A binder for this site on bacterial S-adenosylmethionine decarboxylase proenzyme had to cover a β-sheet face on which aliphatic and aromatic side chains lay beside histidines and carboxylates. The chemical problem was to bury the greasy patches without stranding the polar groups among them. All structures and binding effects here were computed and would need experimental confirmation.

Target: MDALGAHLLLELKECDAELLNDLDCVREVLMRAANESGATVVGDTFYKFQPIGVTGIVAIAESHIGIHTWPEYSYAAADIFTCGESLRPYRAAEMIIQGLRCGEPSITEIKRGIVVPRTVAVGLR

Starting binder: GSGRLELNEAGREVYRKVVKIALRRMHPNIPEEPAEKLASAMVEMIENTGYPFEFFEFHFGVSREETERLLREAS

The predicted pose of the binder on its target:
Amino acid sequence: MDALGAHLLLELKECDAELLNDLDCVREVLMRAANESGATVVGDTFYKFQPIGVTGIVAIAESHIGIHTWPEYSYAAADIFTCGESLRPYRAAEMIIQGLRCGEPSITEIKRGIVVPRTVAVGLR
Amino acid sequence: GSGRLELNEAGREVYRKVVKIALRRMHPNIPEEPAEKLASAMVEMIENTGYPFEFFEFHFGVSREETERLLREAS
């Protein structure tokens, strides 16, 4: 029985701090990673915090790539969630690691088996 | 089965409020417009993954217990 999706959690140590603090660079890295995964991007949202740091999200149909950067520690935390067997989340991870010039990457994979919609406190649809 | 979390508009509003609270804990001075844009995108991520508590824990370091409390208060 195959999982419904793959969730990769990336701890990216020893990245290039100037790249981590460059919103345009971080965005370009994630957009390329989405393309290399075989996904079609449906939107993106990025914000540069003061004094330092970037948070960004690339939306893919029922999937995503997200990132938070801490340039002061040369560190980023990213996650890649793909829903669908044809996507290549490890290709996306490789593109992010390379694009941010990460020296000590760590990847944790979680297989996700979501079988039913859930009701939250304010109701399911 | 398939398996994503489907929220109605009221549920999305609750999650947006909680995400903004978490964002402002990390970045107290984030302006309302970018906070709203990020929160809207993150609620879509929560819907797509179906793992709201893991989302808050990974992205914000907010425990399941605290997330549950915030969701109840925002309801």
């Amino acid at each position: 029985m195959d999982a419904l999706g793959a969730h990769l959690l990336l701890e990216l140590k020893e990245c290039d701090a100037e790249l981590l603090n460059d919103l345009d660079c971080v965005r370009e890295v994630l957009m390329r990673a989405a393309n290399e995964s075989g996904a079609t991007v449906v939107g993106d949202t990025f914000y540069k915090f003061q004094p330092i740091g970037v948070t960004g999200i690339v939306a893919i149909a029922e999937s995503h790539i997200g990132i938070h950067t801490w340039p002061e520690y040369s560190y980023a935390a990213a996650d890649i969630f793909t829903c669908g067997e044809s996507l290549r989340p490890y290709r996306a991870a490789e593109m992010i690691i390379q694009g941010l010039r990460c020296g000590e990457p760590s990847i944790t994979e979680i297989k996700r088996g979501i079988v039913v919609p859930r009701t939250v406190a304010v109701g399911l649809r | 089965g398939s398996g994503r979390l489907e929220l109605n508009e009221a549920g999305r509003e609750v999650y947006r409020k909680v995400v903004k609270i978490a964002l402002r804990r990390m970045h107290p001075n984030i302006p309302e417009e970018p906070a709203e844009k990020l929160a809207s995108a993150m609620v879509e991520m929560i819907e797509n993954t179906g793992y709201p508590f893991e989302f808050f824990e990974f992205h914000f370091g907010v425990s399941r217990e605290e997330t549950e409390r915030l969701l109840r208060e925002a309801s």

The 75-residue minibinder laid its second and third helices, and the loop preceding them, against the sheet.

The first design carried A41N, in helix 2, where the alanine had rested against the target's Ile57. With A41N installed, the binder was predicted to be inferior to the starting design. The asparagine hydrogen-bonded to the target's Thr45, but the Ile57 contact disappeared and the binder shifted. The hydrogen bond probably could not pay for fitting a larger side chain there.

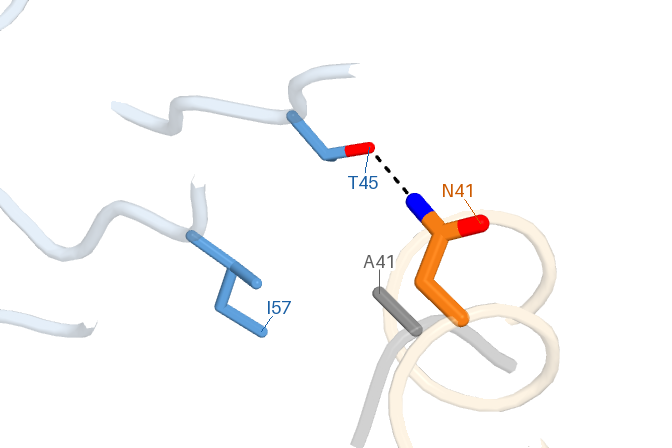
A41N beside target Thr45 and Ile57, with the old side chain gray, the new one orange and target residues blue. Dashes in these pictures mark polar contacts in a single prediction; the text follows the consensus of the predictions, so the two can differ.

E54V replaced a helix 3 glutamate that only grazed the target's Arg112. Modelling suggested that it enhanced recognition, and this design became the running best. The binder repositioned, with the valine lightly touching the target's Leu9 and Ile110. A nonpolar group plausibly suited those neighbours better than a carboxylate, though such faint contacts explained little.

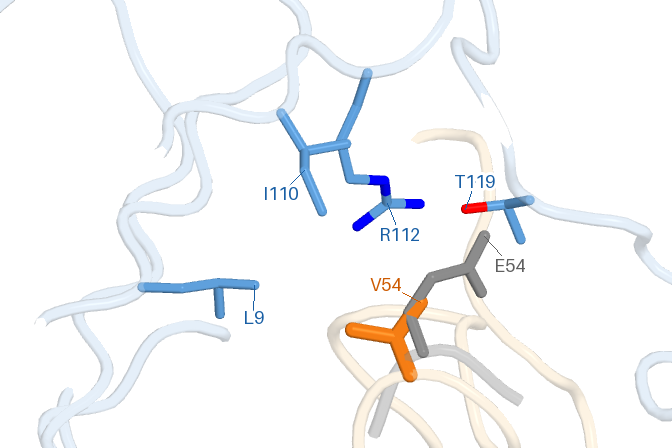
E54V with target Leu9, Ile110 and Arg112.

N48E altered a helix 2 asparagine that lay against the target's Glu62. It was computed to be binding-neutral and was not kept. The glutamate also reached the target's Ser63 and Phe81 and hydrogen-bonded to His64, with a backbone hydrogen bond to Arg112. The cost of placing a carboxylate near Glu62 may have cancelled these additions.

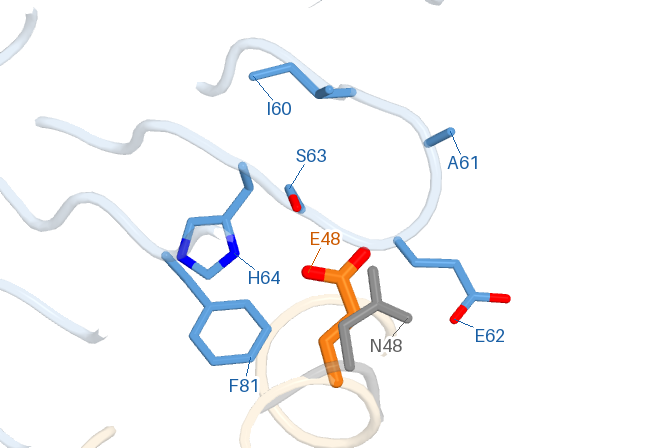
N48E with target Glu62, Ser63, His64 and Phe81.

L23M changed a helix 1 leucine that had no persistent target contact. The variant was predicted to match the running best and was set aside. The methionine did not engage the target either, and the loss of packing between the binder's His59 and the target's Asp79 carried no evident penalty.

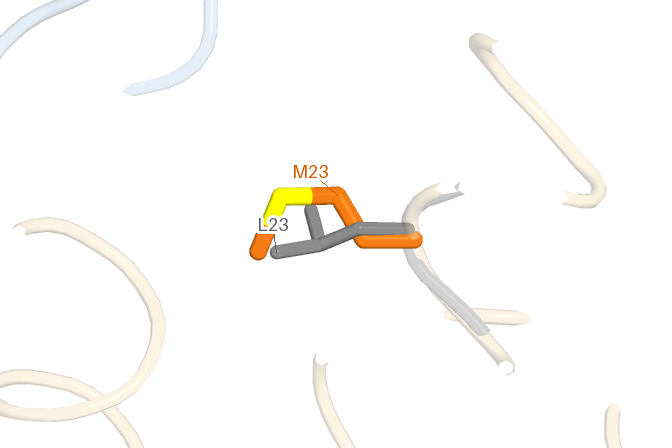
L23M, with no target residue near enough to draw.

Y15N+G50I changed a helix 1 tyrosine and the glycine following helix 2, neither in steady contact with the target. With both installed, the binder was expected to be far inferior. Asn15 made no lasting contact, while Ile50 met the target's Arg112. The binder moved, its Leu38 gaining the target's Tyr47, but Ala41 lost Ile57 and Thr49 lost Phe81. A branched residue may have strained the turn, or removing the tyrosine may have weakened the fold; the pair could not be separated.

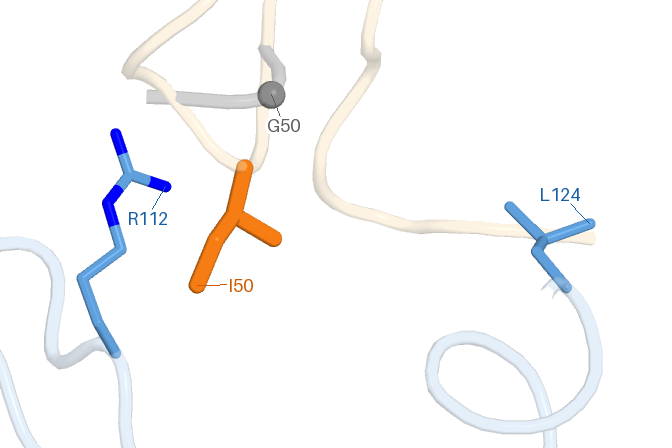
G50I with target Arg112 and Leu124.

H27F replaced a loop histidine that leaned on the target's Phe49. The model suggested that it severely hindered recognition. The phenylalanine still touched Phe49, but the binder shifted and its Ala41 came away from the target's Ile57. Perhaps the loop needed histidine's smaller, polar ring, although the contacts did not account for so large an effect.

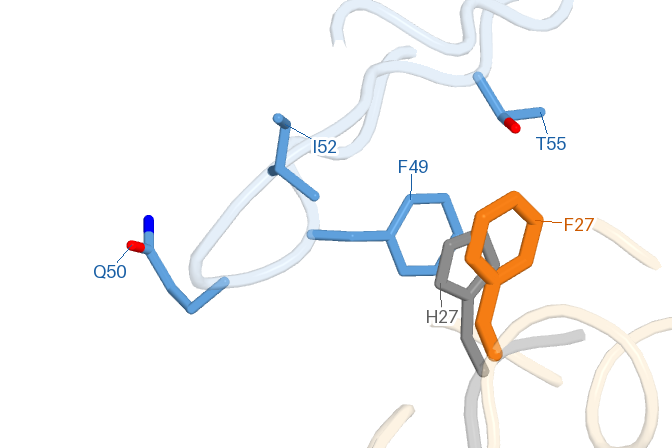
H27F with target Phe49, Ile52 and Thr55.

F58Y added a hydroxyl to a helix 3 ring seated on the target's Leu9, Leu10, Ala77, Ala78 and Asp79. It was a predicted loss for binding. The tyrosine hydrogen-bonded to the backbone of Leu10 and Ala78 but retained packing only with Leu9 and Ala78. Accommodating the hydroxyl seemed to spoil a snug fit.

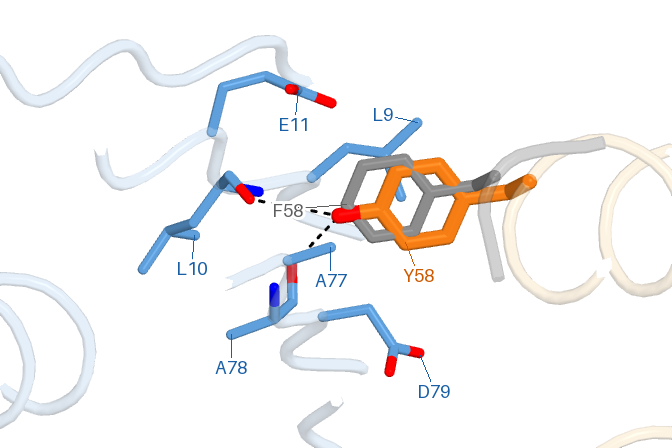
F58Y with target Leu9, Leu10, Ala77, Ala78 and Asp79.

L38A shortened a helix 2 leucine that contacted the target's Thr45 and Thr55. In the calculations this binder fell far below the running best. No reliable binding arrangement emerged, suggesting that the leucine's bulk had helped seat the helix on the sheet.

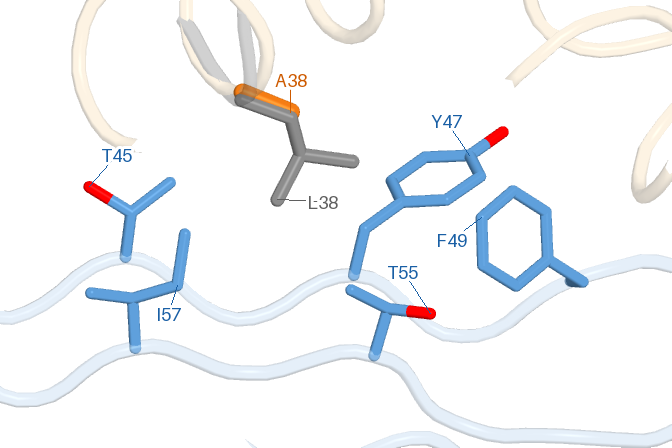
L38A laid onto the earlier design's pose, with target Thr45, Tyr47, Phe49 and Thr55.

H59N changed a helix 3 histidine that both touched and hydrogen-bonded to the target's His68 and Asp79. With H59N installed, the binder was predicted to be equivalent, so the histidine stayed. The asparagine held His68 but gave up Asp79, while the binder's Phe60 gained contact with His68. Either that compensated, or the link to Asp79 had been worth little.

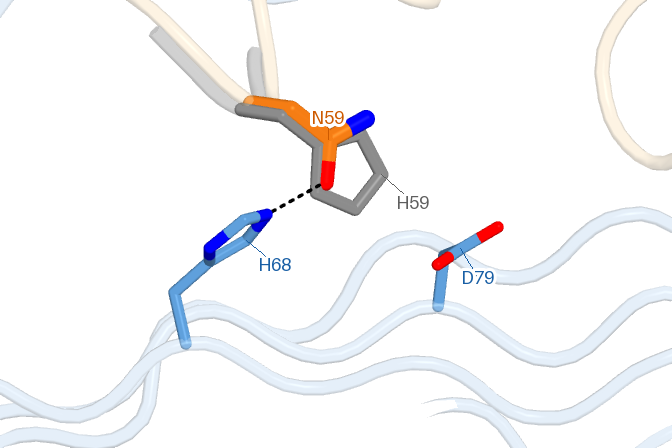
H59N with target His68 and Asp79.

R64H replaced a helix 4 arginine with no sustained target contact. Modelling suggested no effect on recognition, and it was not carried forward. The histidine likewise stayed free, as would suit a position outside the interface.

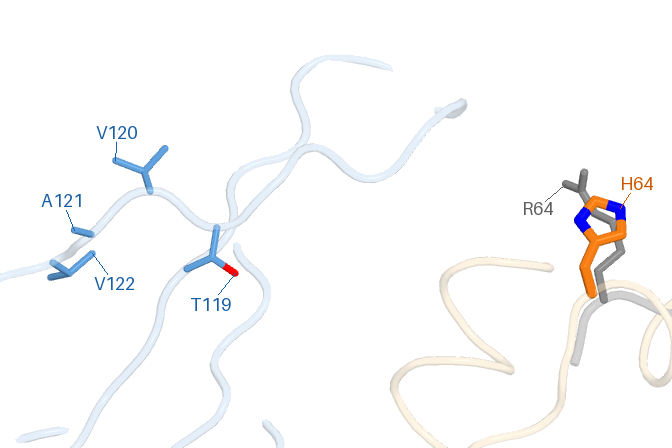
R64H with target Thr119, Val120, Ala121 and Val122.

I30V+N48E trimmed a loop isoleucine lying on the target's Tyr47 and Phe49 and again replaced the asparagine next to Glu62. The pair was a computed gain for binding and became the running best. Val30 kept both aromatic partners, and Glu48 met Glu62, Ser63 and Phe81 and hydrogen-bonded to His64. The binder's Leu23 and Leu38 now reached Phe49, and its Phe60 reached His68. Since N48E alone had been neutral, the valine probably mattered, perhaps by making room around Phe49, but it may have needed the glutamate.

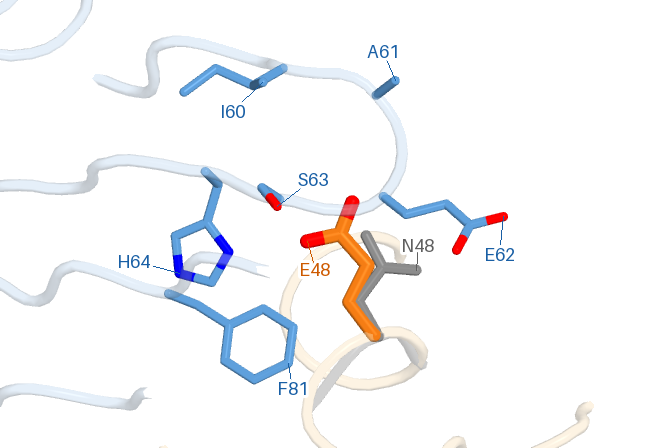
N48E, from I30V+N48E, with target Glu62, Ser63, His64 and Phe81.

E48Q+Y51E neutralized that glutamate, with its hydrogen bond to His64, and replaced a loop tyrosine resting on the target's Ile110. This binder was predicted to outbind the running best and succeeded it. Gln48 preserved the glutamate's contacts and added a hydrogen bond to the Ser63 backbone, while Glu51 merely brushed the target's Arg112 and Gly113. As the binder shifted, its Arg4 formed a salt bridge with Glu62 and Val54 settled on Ile110. Removing a negative charge beside Glu62 made chemical sense, but neither substitution could be credited alone.

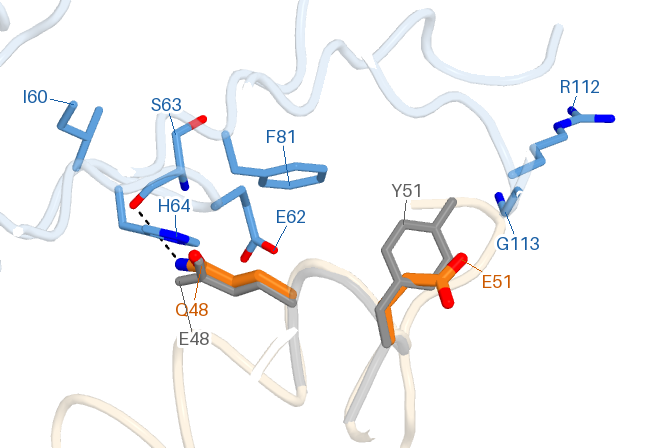
E48Q+Y51E with target Glu62, Ser63, His64, Phe81, Arg112 and Gly113.

M45H replaced a helix 2 methionine spanning the target's Ile57 and His64. With it installed, the binder was expected to be much poorer. The histidine kept His64 and hydrogen-bonded to the target's Asp79 but abandoned Ile57, and in the shifted complex the binder's Gln48 lost its hold on Ser63. A rigid polar ring apparently could not stand in for a flexible nonpolar chain.

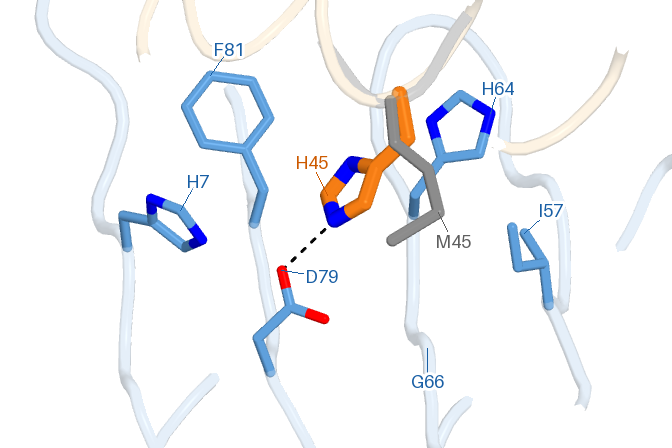
M45H with target Ile57, His64 and Asp79.

A41I enlarged the alanine facing the target's Ile57. The model suggested that it hindered recognition. The isoleucine touched both Thr45 and Ile57, but the binder's Leu38 lost Thr55, Met42 lost Ile57, and the Arg4 salt bridge broke. With polar and nonpolar replacements both unfavourable, size was the likely problem, the extra bulk propping the helix away from the sheet.

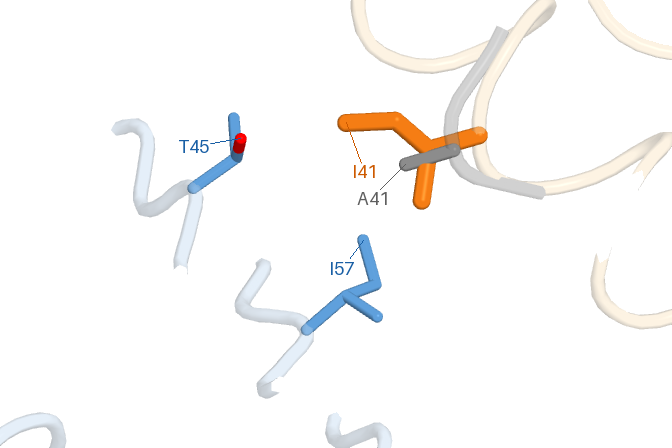
A41I with target Thr45 and Ile57.

L38Y put an aromatic ring in place of the leucine, which by then nestled among the target's Tyr47, Phe49 and Thr55. It was a large predicted loss for binding. As with alanine, the binder could not be placed with confidence, implying a space that leucine filled and tyrosine overcrowded.

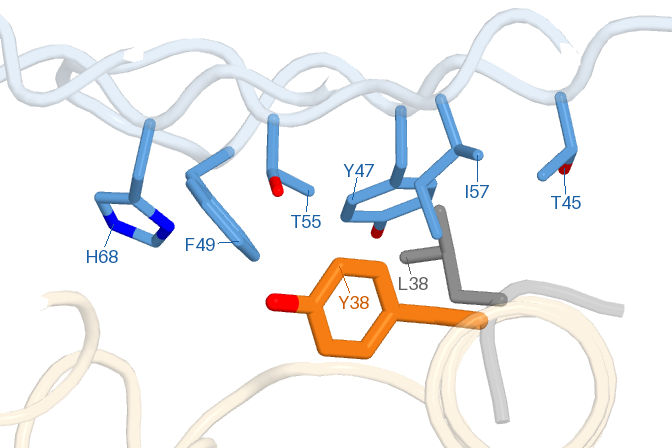
L38Y with target Tyr47, Phe49 and Thr55.

H59Y replaced the helix 3 histidine, which now touched and hydrogen-bonded to the target's Asp79 alone. This binder was computed to outbind the running best and was kept. The tyrosine lay against the target's Ile67, His68, Ala77 and Asp79, hydrogen-bonding to the Asp79 side chain and the backbone of Gly66 and Asp79. Given that asparagine had been neutral, the advantage probably came from a longer aromatic side chain that covered more sheet and reached its backbone.

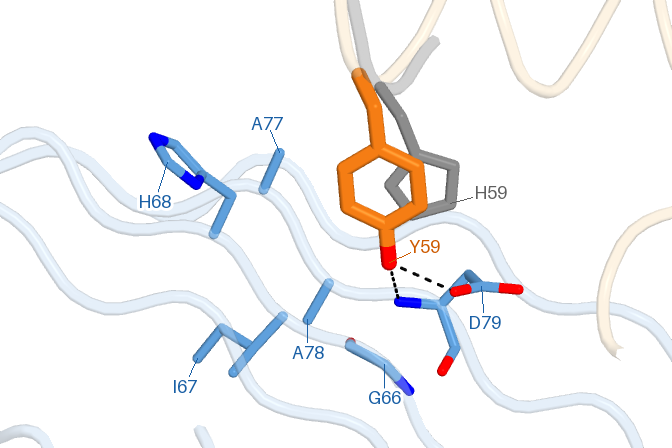
H59Y with target Gly66, Ile67, His68, Ala77 and Asp79.

That design was the best overall. It differed from the start by I30V+N48Q+Y51E+E54V+H59Y and was predicted to bind far better, through a confidently modelled interface.

Final binder: GSGRLELNEAGREVYRKVVKIALRRMHPNVPEEPAEKLASAMVEMIEQTGEPFVFFEFYFGVSREETERLLREAS

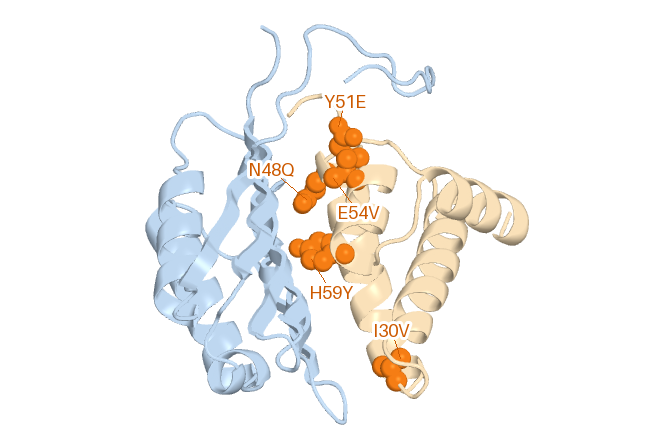
The final complex, with the target pale blue, the binder pale orange and side chains that differ from the start as orange spheres.

The predictions favoured a closely fitted nonpolar strip along helix 2: leucine at binder position 38 against the target's Tyr47, Phe49 and Thr55, a small alanine at 41 over Ile57, and flexible methionine at 45 between Ile57 and His64. In the preceding loop, they preferred histidine to phenylalanine at 27 beside Phe49, with valine at 30 as part of a successful pair. On helix 3 they favoured valine at 54 by Leu9 and Ile110, phenylalanine at 58 over Leu9, Ala77 and Ala78, and tyrosine at 59, bonding to Gly66 and Asp79. At the polar edge, the best model paired a neutral Gln48 with the target's Ser63 and His64, and Arg4 with Glu62, with Glu51 nearby, though their separate contributions remained unknown.

The calculations argued against enlarging position 41, replacing Leu38 with something much smaller or larger, and combining Y15N with G50I. They also disfavoured trading nonpolar packing for hydrogen bonds, as happened at 41, 45 and 58; new hydrogen bonds accompanied predicted gains where packing was preserved or extended.